# Designing an antibody against a sigma-70 domain protein

The target is an RNA polymerase sigma-70 domain-containing protein from Gracilibacteria bacterium: MIEDNNTLRPDQFAEKNTLRKNLDMILNMLDDREAKIVKMRYGIDGPRYTLEQVGEEFNVTRERVRQIEQKVIQKLKEHAGLQKILGIEDDIAKMEQNQIKGKK

The starting antibody Fv, with heavy (HC) and light (LC) chains each numbered sequentially, is: VH: QVQLQESGPGLVKPSETLSLTCAVSGYSISGDLDWGWIRQPPGKGLEWIGSITSKGRTYYNPSLKSRVTISVDTSKNQFSLKLSSVTAADTAVYYCAGIDWIKGLIPNWGQGTLVTVSS VL: QSVLTQPPSVSAAPGQKVTISCSGSSSNTGTLAASWYQQLPGTAPKRLIYDASRRASGIPDRFSGSKSGTSATLGITGLQTGDEADYYCGTDEGLYNLVFGGGTKLEIK

Predicted starting complex, target first:
Amino acid sequence: MIEDNNTLRPDQFAEKNTLRKNLDMILNMLDDREAKIVKMRYGIDGPRYTLEQVGEEFNVTRERVRQIEQKVIQKLKEHAGLQKILGIEDDIAKMEQNQIKGKK
Amino acid sequence: QVQLQESGPGLVKPSETLSLTCAVSGYSISGDLDWGWIRQPPGKGLEWIGSITSKGRTYYNPSLKSRVTISVDTSKNQFSLKLSSVTAADTAVYYCAGIDWIKGLIPNWGQGTLVTVSS
Amino acid sequence: QSVLTQPPSVSAAPGQKVTISCSGSSSNTGTLAASWYQQLPGTAPKRLIYDASRRASGIPDRFSGSKSGTSATLGITGLQTGDEADYYCGTDEGLYNLVFGGGTKLEIK
């Protein structure tokens, strides 16, 4: 007997769990503060923050935050299994895009 | 106030392993900073050696990476450097450091210890 | 391989001002947001500036930093004899690698 409240089909449930596991793998490649920046910027486990807001949190400029993001992305591309990790970032971007609706 | 103090032999023979320890006081080594080593040959500039993150991951200067091991001992609040197969070119003052990767700076430096590589 | 280029030396009289340049070529990051360190004779380096222009805690405002393109500049006004030191710029390259300039010796004459 399957509960039908908020009914995720088995394949939808597995996809959500797979996306979360892939996200955790990416975050475990980072130190805790770099991971926090990524989480804040993409709204993972909390609200989404702008570059300026993250900069205020860490007492650096928005340009520094942008540079950190790009270095994190570039580092993940250099890691073993790069194509799979890049697919994880694409999945995260799609999740955030769906959340934001059609804003250009 | 983070304080860092290097210790280890001041003289190492060629081909042997240089081994240094950095004692951290006033701050938990498991805190927000990363920990690393910088060296400075006499009369020369600063050279990055490598670091260890709060999760225990190590990152090394590519020019040295085959010879470097950095490790942490959380129970002693210390971290260490081993540099294998040394030559006279490895003679330098070695600094341990706390590293803030968010700001891209080294807020805390040890006092430095001279290691001479000589027969 | 990223290289940060500094002049080997600069000199100025007490009370004057000086600038020290740091030039890099980084196409991946855009502008050079350098950190700066002072190394007094016989001592460890001390942080001065980070993120191009932000002073570290406890650093007097006569020390300033700026950036333009792939260059960064350390400015020191009201020079004192105690400012005679070596000055290094630094920046991260990749996520967990630091690169330093060759250093600039400041002589107070």
């Amino acid at each position: 007997m399957i509960e039908d409240n908020n009914t995720l089909r088995p394949d939808q449930f597995a996809e959500k769990n797979t996306l979360r596991k892939n996200l955790d793998m990416i975050l475990n490649m980072l130190d805790d503060r770099e991971a926090k920046i990524v989480k804040m910027r993409y709204g993972i486990d909390g609200p989404r923050y702008t570059l300026e807001q993250v900069g205020e949190e860490f007492n650096v400029t928005r340009e520094r935050v942008r540079q950190i993001e790009q270095k994190v992305i570039q580092k993940l591309k250099e890691h073993a299994g790069l194509q799979k990790i890049l697919g994880i970032e694409d999945d995260i971007a799609k999740m955030e895009q769906n959340q934001i609706k059609g804003k250009k | 106030q983070v304080q860092l103090q290097e210790s280890g032999p001041g003289l190492v023979k060629p081909s042997e392993t240089l081994s240094l320890t950095c004692a951290v006081s006033g701050y938990s080594i498991s805190g927000d900073l990363d920990w690393g080593w910088i060296r400075q040959p006499p009369g020369k500039g600063l050279e990055w050696i490598g670091s260890i993150t709060s999760k225990g991951r190590t990152y090394y200067n590519p020019s040295l990476k085959s010879r470097v091991t950095i490790s942490v001992d959380t129970s002693k609040n210390q971290f260490s450097l081993k540099l294998s197969s040394v030559t006279a070119a490895d003679t330098a003052v070695y600094y341990c450091a706390g590293i803030d990767w968010i700001k891209g700076l080294i807020p805390n430096w040890g006092q430095g210890t001279l290691v001479t590589v000589s027969s | 391989q990223s290289v940060l280029t500094q002049p080997p030396s600069v000199s100025a009289a007490p009370g004057q001002k000086v600038t020290i340049s740091c030039s890099g070529s980084s196409s991946n990051t855009g502008t050079l947001a350098a950190s700066w360190y002072q190394q007094l004779p016989g001592t460890a380096p001390k942080r001065l500036i980070y993120d191009a222009s932000r002073r570290a805690s406890g650093i007097p405002d006569r020390f300033s930093g700026s950036k333009s393109g792939t260059s960064a500049t350390l400015g020191i006004t009201g020079l004192q004899t105690g400012d005679e030191a070596d000055y290094y710029c630094g920046t991260d390259e990749g996520l967990y690698n630091l690169v330093f300039g060759g250093g600039t010796k400041l002589e107070i004459k």

Nothing here is measured: every structure and outcome comes from a model that predicts protein structures.

## The CDR loops across the target's helices

What happens with HC K55Y + HC R57H + HC D100E + LC L95H? In the starting design, our first reference, HC Lys55 and HC Asp100 form salt bridges with target Asp32 and Arg33, respectively. HC Arg57 rests on target Met29, and LC Leu95 on target Lys71, Val72 and Lys75.

Predicted affinity is far lower, and the reference stays. The mutant cannot be placed reliably on the target. Disturbed salt bridges may contribute, but no single mutation can be blamed.

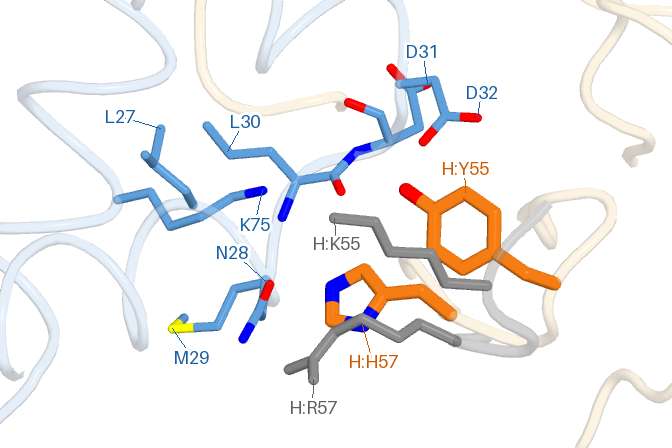
HC K55Y + HC R57H near target Met29, Leu30 and Asp32, with old side chains gray, new ones orange and target residues blue. The close-ups each come from a single predicted structure, whose polar contacts are dashed; the text counts only contacts that most of the models share.

How does LC D51R fare? LC Asp51 hydrogen-bonds to target Thr61, including its backbone, and lies against target Arg64.

It ranks far lower and is dropped. No dependable binding geometry emerges; arginine probably forfeits the hydrogen bonds that aspartate accepts while bringing positive charge beside target Arg64.

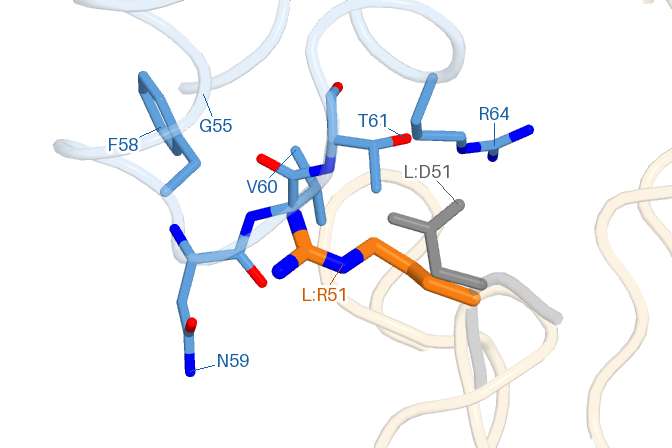
LC D51R laid onto the reference pose, near target Thr61 and Arg64.

And HC I102Y? HC Ile102 nestles among target Ile37, Phe58, Val60 and Ile68, with Arg33 and Glu34 alongside, and its backbone hydrogen-bonds to target Arg64.

The mutation is predicted to be very harmful, so isoleucine stays. The modelled complex is uncertain, but a bulky ring with a polar tip plausibly fits this largely hydrophobic pocket poorly.

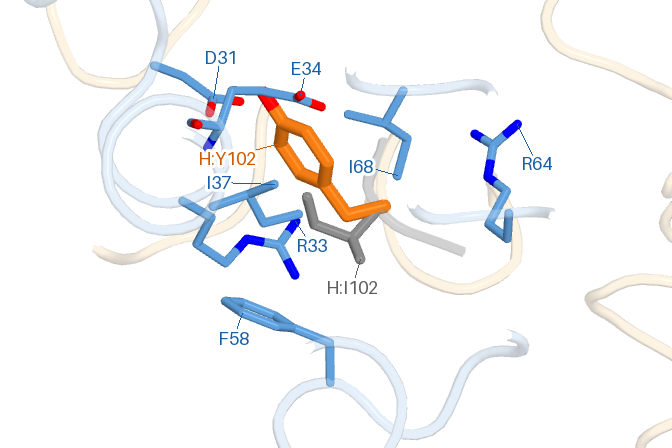
HC I102Y laid onto the reference pose, among target Ile37, Phe58 and Ile68.

## Around target Met29 and Asp31

What does HC D34S do? HC Asp34 sits near target Asp31, which carries the same charge.

Predicted affinity is higher, and the mutant becomes the reference. Serine only grazes target Asp31, but HC Ser54 and the HC Lys55 backbone now hydrogen-bond to that residue. LC Thr31 gains a bond to target Gln67, while LC Tyr50 loses one to target Asn59. Removing the repulsion likely lets CDR-H2 settle against the target's acid.

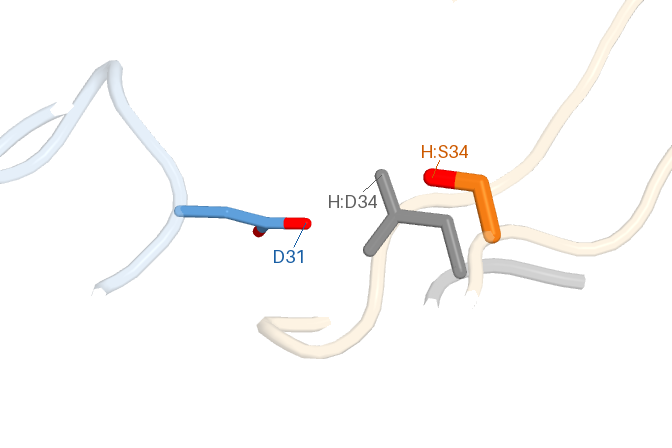
HC D34S beside target Asp31.

Where does HC R57I + LC A33L rank? HC Arg57 leans on target Met29 and hydrogen-bonds to the backbone of target Asn28, while LC Ala33 just reaches target Gln67.

It ranks higher, and both mutations are carried forward. HC Ile57 keeps the Met29 contact, and LC Leu33 lies against target Glu63, Arg64 and Gln67, although the LC Thr31 bond to Gln67 goes. Long polar side chains have carbon stems that leucine can cover, which may explain the gain, though neither mutation is tested alone.

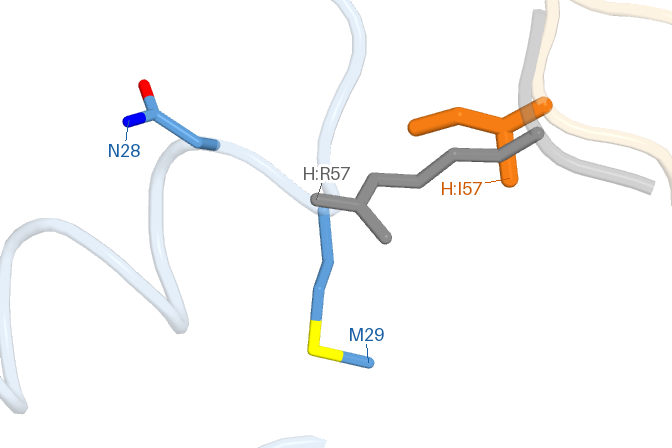
HC R57I beside target Asn28 and Met29.

What about HC S30T + HC D32G + HC Y59N + LC E93I? HC Asp32 touches target Arg33, and HC Tyr59 hydrogen-bonds to the backbone of target Met29. HC Ser30 and LC Glu93 make no lasting contact.

The set is predicted to be helpful and joins the reference. HC Gly32 brushes target Asp31 and Arg33, and the other new residues have no stable partner. HC Ile57 shifts from target Met29 to Leu30, taking over packing from HC Lys55. These contacts do not explain the improvement.

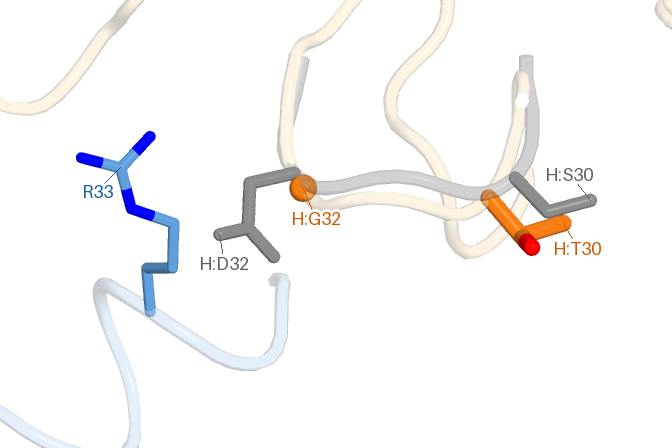
HC D32G + HC S30T, shown with target Arg33.

## Polar contacts on both chains

How does HC D100S + HC K103E + LC L33D + LC R54M compare? HC Asp100 pairs with target Arg33, and LC Leu33 covers target Glu63, Arg64 and Gln67. HC Lys103 and LC Arg54 both touch target Val60, and the arginine also hydrogen-bonds to target Asn59.

This mutant ranks far lower and is discarded. Its placement is unreliable, but losing a salt bridge and putting an acid near target Glu63 are both possible causes.

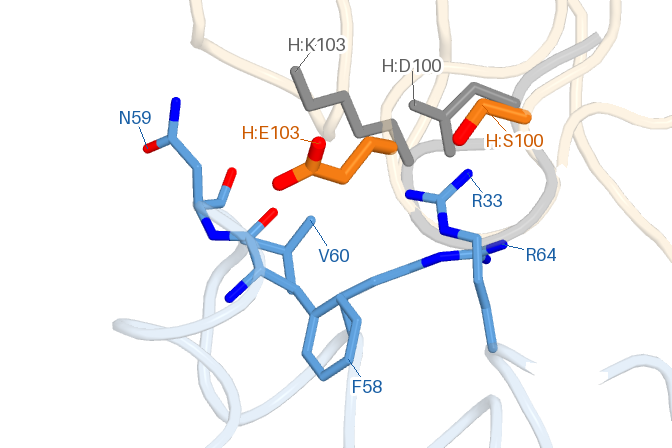
HC K103E + HC D100S laid onto the reference pose, near target Arg33 and Val60.

What follows from HC K55R + HC K103V + LC D51L + LC Y96S? HC Lys55 bonds with target Leu30, Asp31 and Asp32, and HC Lys103 touches target Val60. LC Asp51 hydrogen-bonds to target Thr61, and LC Tyr96 to target Glu34 and the Asp31 backbone.

Predicted affinity is much lower, leaving the reference unchanged. There is no trustworthy complex to inspect. Leucine, like arginine earlier, cannot accept LC Asp51's hydrogen bonds, though the other mutations may matter as much.

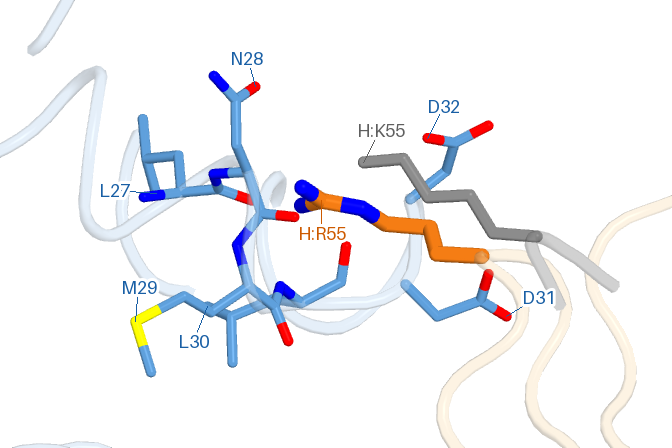
HC K55R laid onto the reference pose, near target Leu30, Asp31 and Asp32.

What is the effect of HC S54I + LC L33G? HC Ser54 hydrogen-bonds to target Asp31, and LC Leu33 sits against target Glu63, Arg64 and Gln67.

The pair is predicted to be very harmful and is not kept. Neither new residue holds a contact, and HC Thr53 also loses its bond to target Asp31. A new salt bridge from LC Lys67 to target Glu63 apparently cannot make up for weakening separate patches at once.

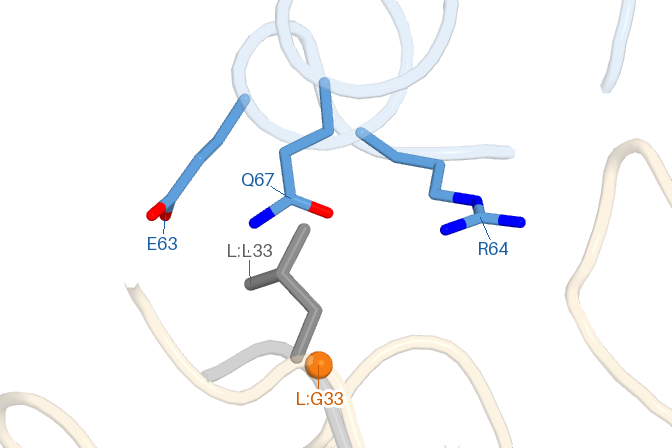
LC L33G beside target Glu63, Arg64 and Gln67.

## CDR-H3 and its light-chain neighbours

How does the design respond to HC P107E? HC Pro107 lies in CDR-H3 without a persistent target contact.

Predicted affinity is about the same, and the reference keeps proline. Glutamate finds no partner either, which probably explains why its charge matters little.

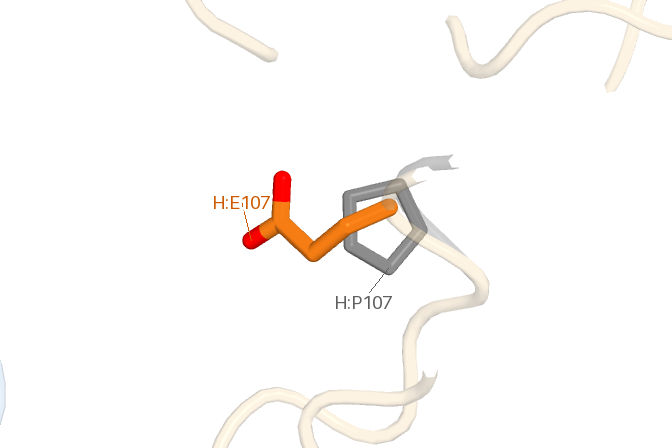
HC P107E, with no target residue close enough to draw.

What about LC R54K? LC Arg54 hydrogen-bonds to target Asn59, including its backbone, and rests on target Val60.

The swap is predicted to be harmless but brings no gain, so arginine stays. Lysine lies against both residues without the hydrogen bonds, suggesting that these are dispensable when a long, positive side chain remains.

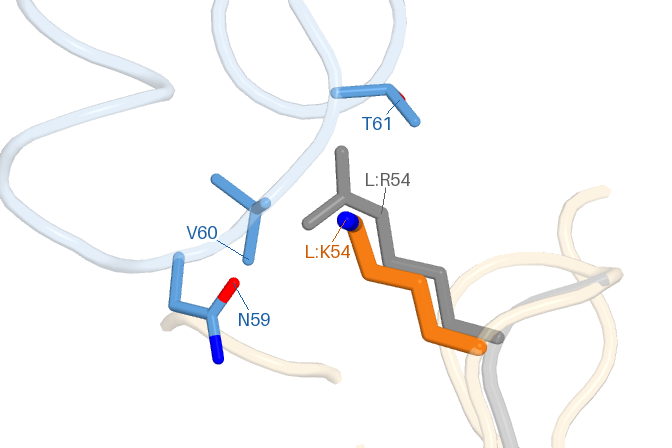
LC R54K beside target Asn59, Val60 and Thr61.

Where does HC N59T + HC I102M + LC R54H + LC Y96R land? HC Asn59 has no regular partner, and HC Ile102 occupies the hydrophobic pocket. LC Arg54 contacts target Asn59 and Val60, and LC Tyr96 target Asp31 and Glu34.

It ranks lower and is set aside. HC Thr59 remains unengaged, HC Met102 stays in the pocket but loses its backbone bond to target Arg64, and LC His54 only skims target Thr61. LC Arg96 gains a salt bridge with target Glu34, yet CDR-H2 loses its hydrogen bonds to target Asp31. Together the losses seem to outweigh the new bonds.

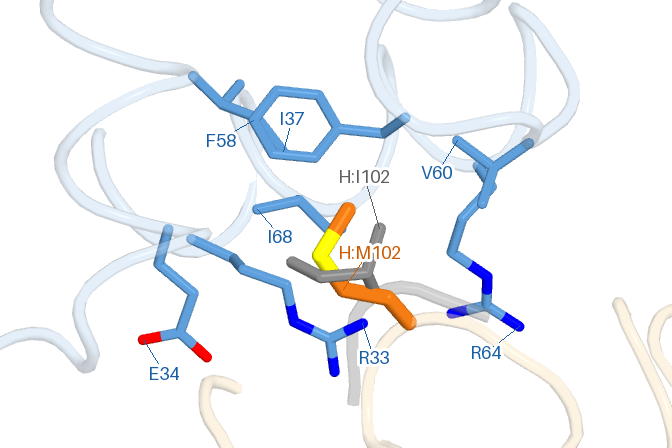
HC I102M among target Ile37, Phe58, Val60 and Ile68.

What does HC D100S + HC I102L do? HC Asp100 forms the salt bridge with target Arg33, which also borders the pocket holding HC Ile102.

Predicted affinity is lower, so neither mutation is kept. Serine loses the salt bridge, and leucine packs only against target Arg33 and Phe58, though its backbone bond survives. Either loss could be responsible.

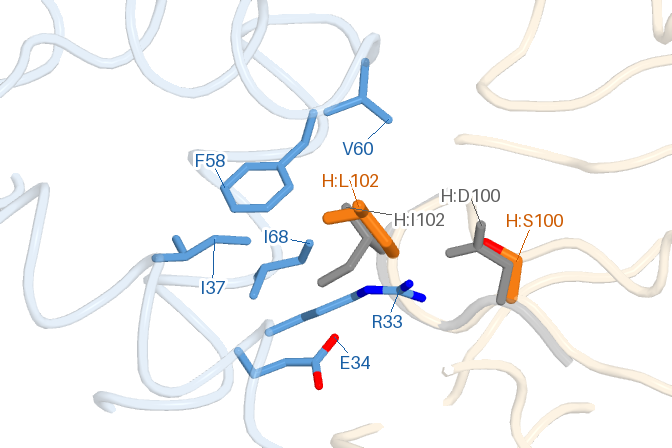
HC I102L + HC D100S near target Arg33, Ile37 and Phe58.

And HC I102L + LC G30Y? HC Ile102 again starts in the pocket, while LC Gly30 lightly touches target Arg66 and Gln67.

This pair ranks lower too, and the reference stands. Tyrosine adds packing on target Gln67 and Gln70, but leucine again misses target Glu34, Val60 and Ile68. HC Thr53 and HC Lys103 also lose contacts. The repeated pattern suggests that isoleucine's branching suits the pocket better, although leucine is never tested alone.

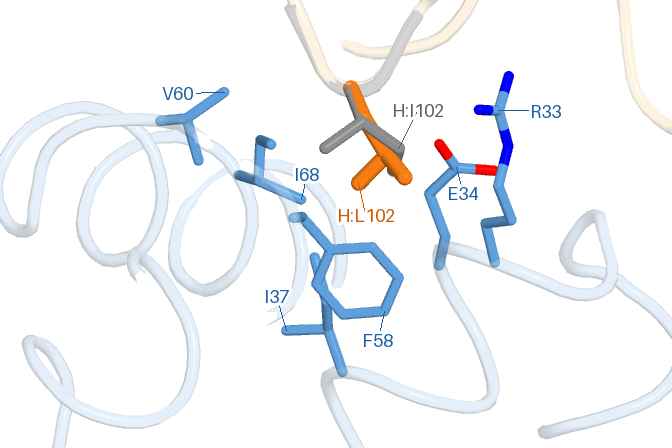
HC I102L among target Ile37, Phe58, Val60 and Ile68.

How does HC I106V fare? HC Ile106 makes no sustained contact with the target.

It ranks about level with the reference, which is retained. Valine is equally unengaged, so the missing carbon probably goes unnoticed at the interface.

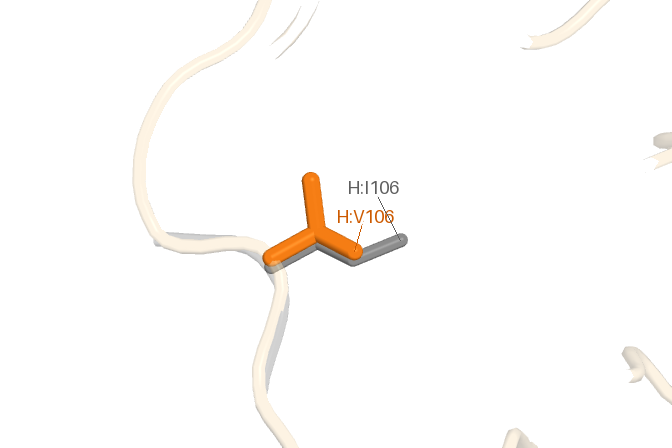
HC I106V, with no target residue near enough to show.

## The whole interface

The best design carries HC S30T + HC D32G + HC D34S + HC R57I + HC Y59N + LC A33L + LC E93I. Its predicted affinity is far higher than the starting design's, and its interface is modelled with confidence.

Its sequence is: VH: QVQLQESGPGLVKPSETLSLTCAVSGYSITGGLSWGWIRQPPGKGLEWIGSITSKGITNYNPSLKSRVTISVDTSKNQFSLKLSSVTAADTAVYYCAGIDWIKGLIPNWGQGTLVTVSS VL: QSVLTQPPSVSAAPGQKVTISCSGSSSNTGTLLASWYQQLPGTAPKRLIYDASRRASGIPDRFSGSKSGTSATLGITGLQTGDEADYYCGTDIGLYNLVFGGGTKLEIK

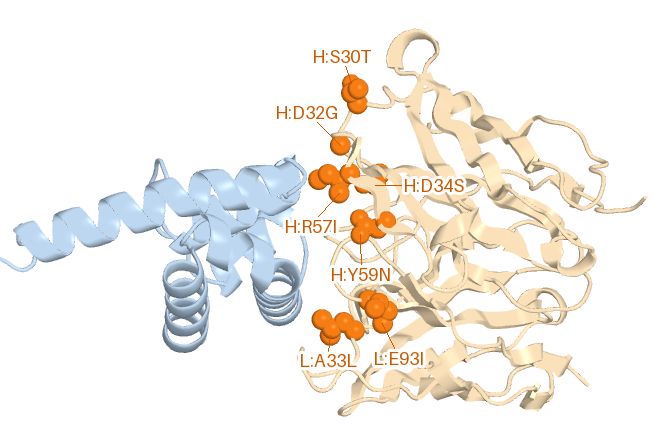
The final complex, with the target pale blue, the binder pale orange and side chains that differ from the start as orange spheres.

The predictions favor isoleucine at HC 102, in the pocket of target Ile37, Phe58, Val60 and Ile68, and aspartate at LC 51, facing target Thr61. Near target Asp31 they favor neutral serine at HC 34, with hydrogen bonds from HC Thr53, Ser54 and Lys55. Combined mutants suggest, less directly, keeping leucine at LC 33 and the salt bridges from HC Lys55 and HC Asp100 to target Asp32 and Arg33. LC 54 accepts arginine or lysine. The predictions argue against an acid at HC 34, charge reversal at LC 51, tyrosine at HC 102, and stripping the contacts of HC 54 and LC 33 together.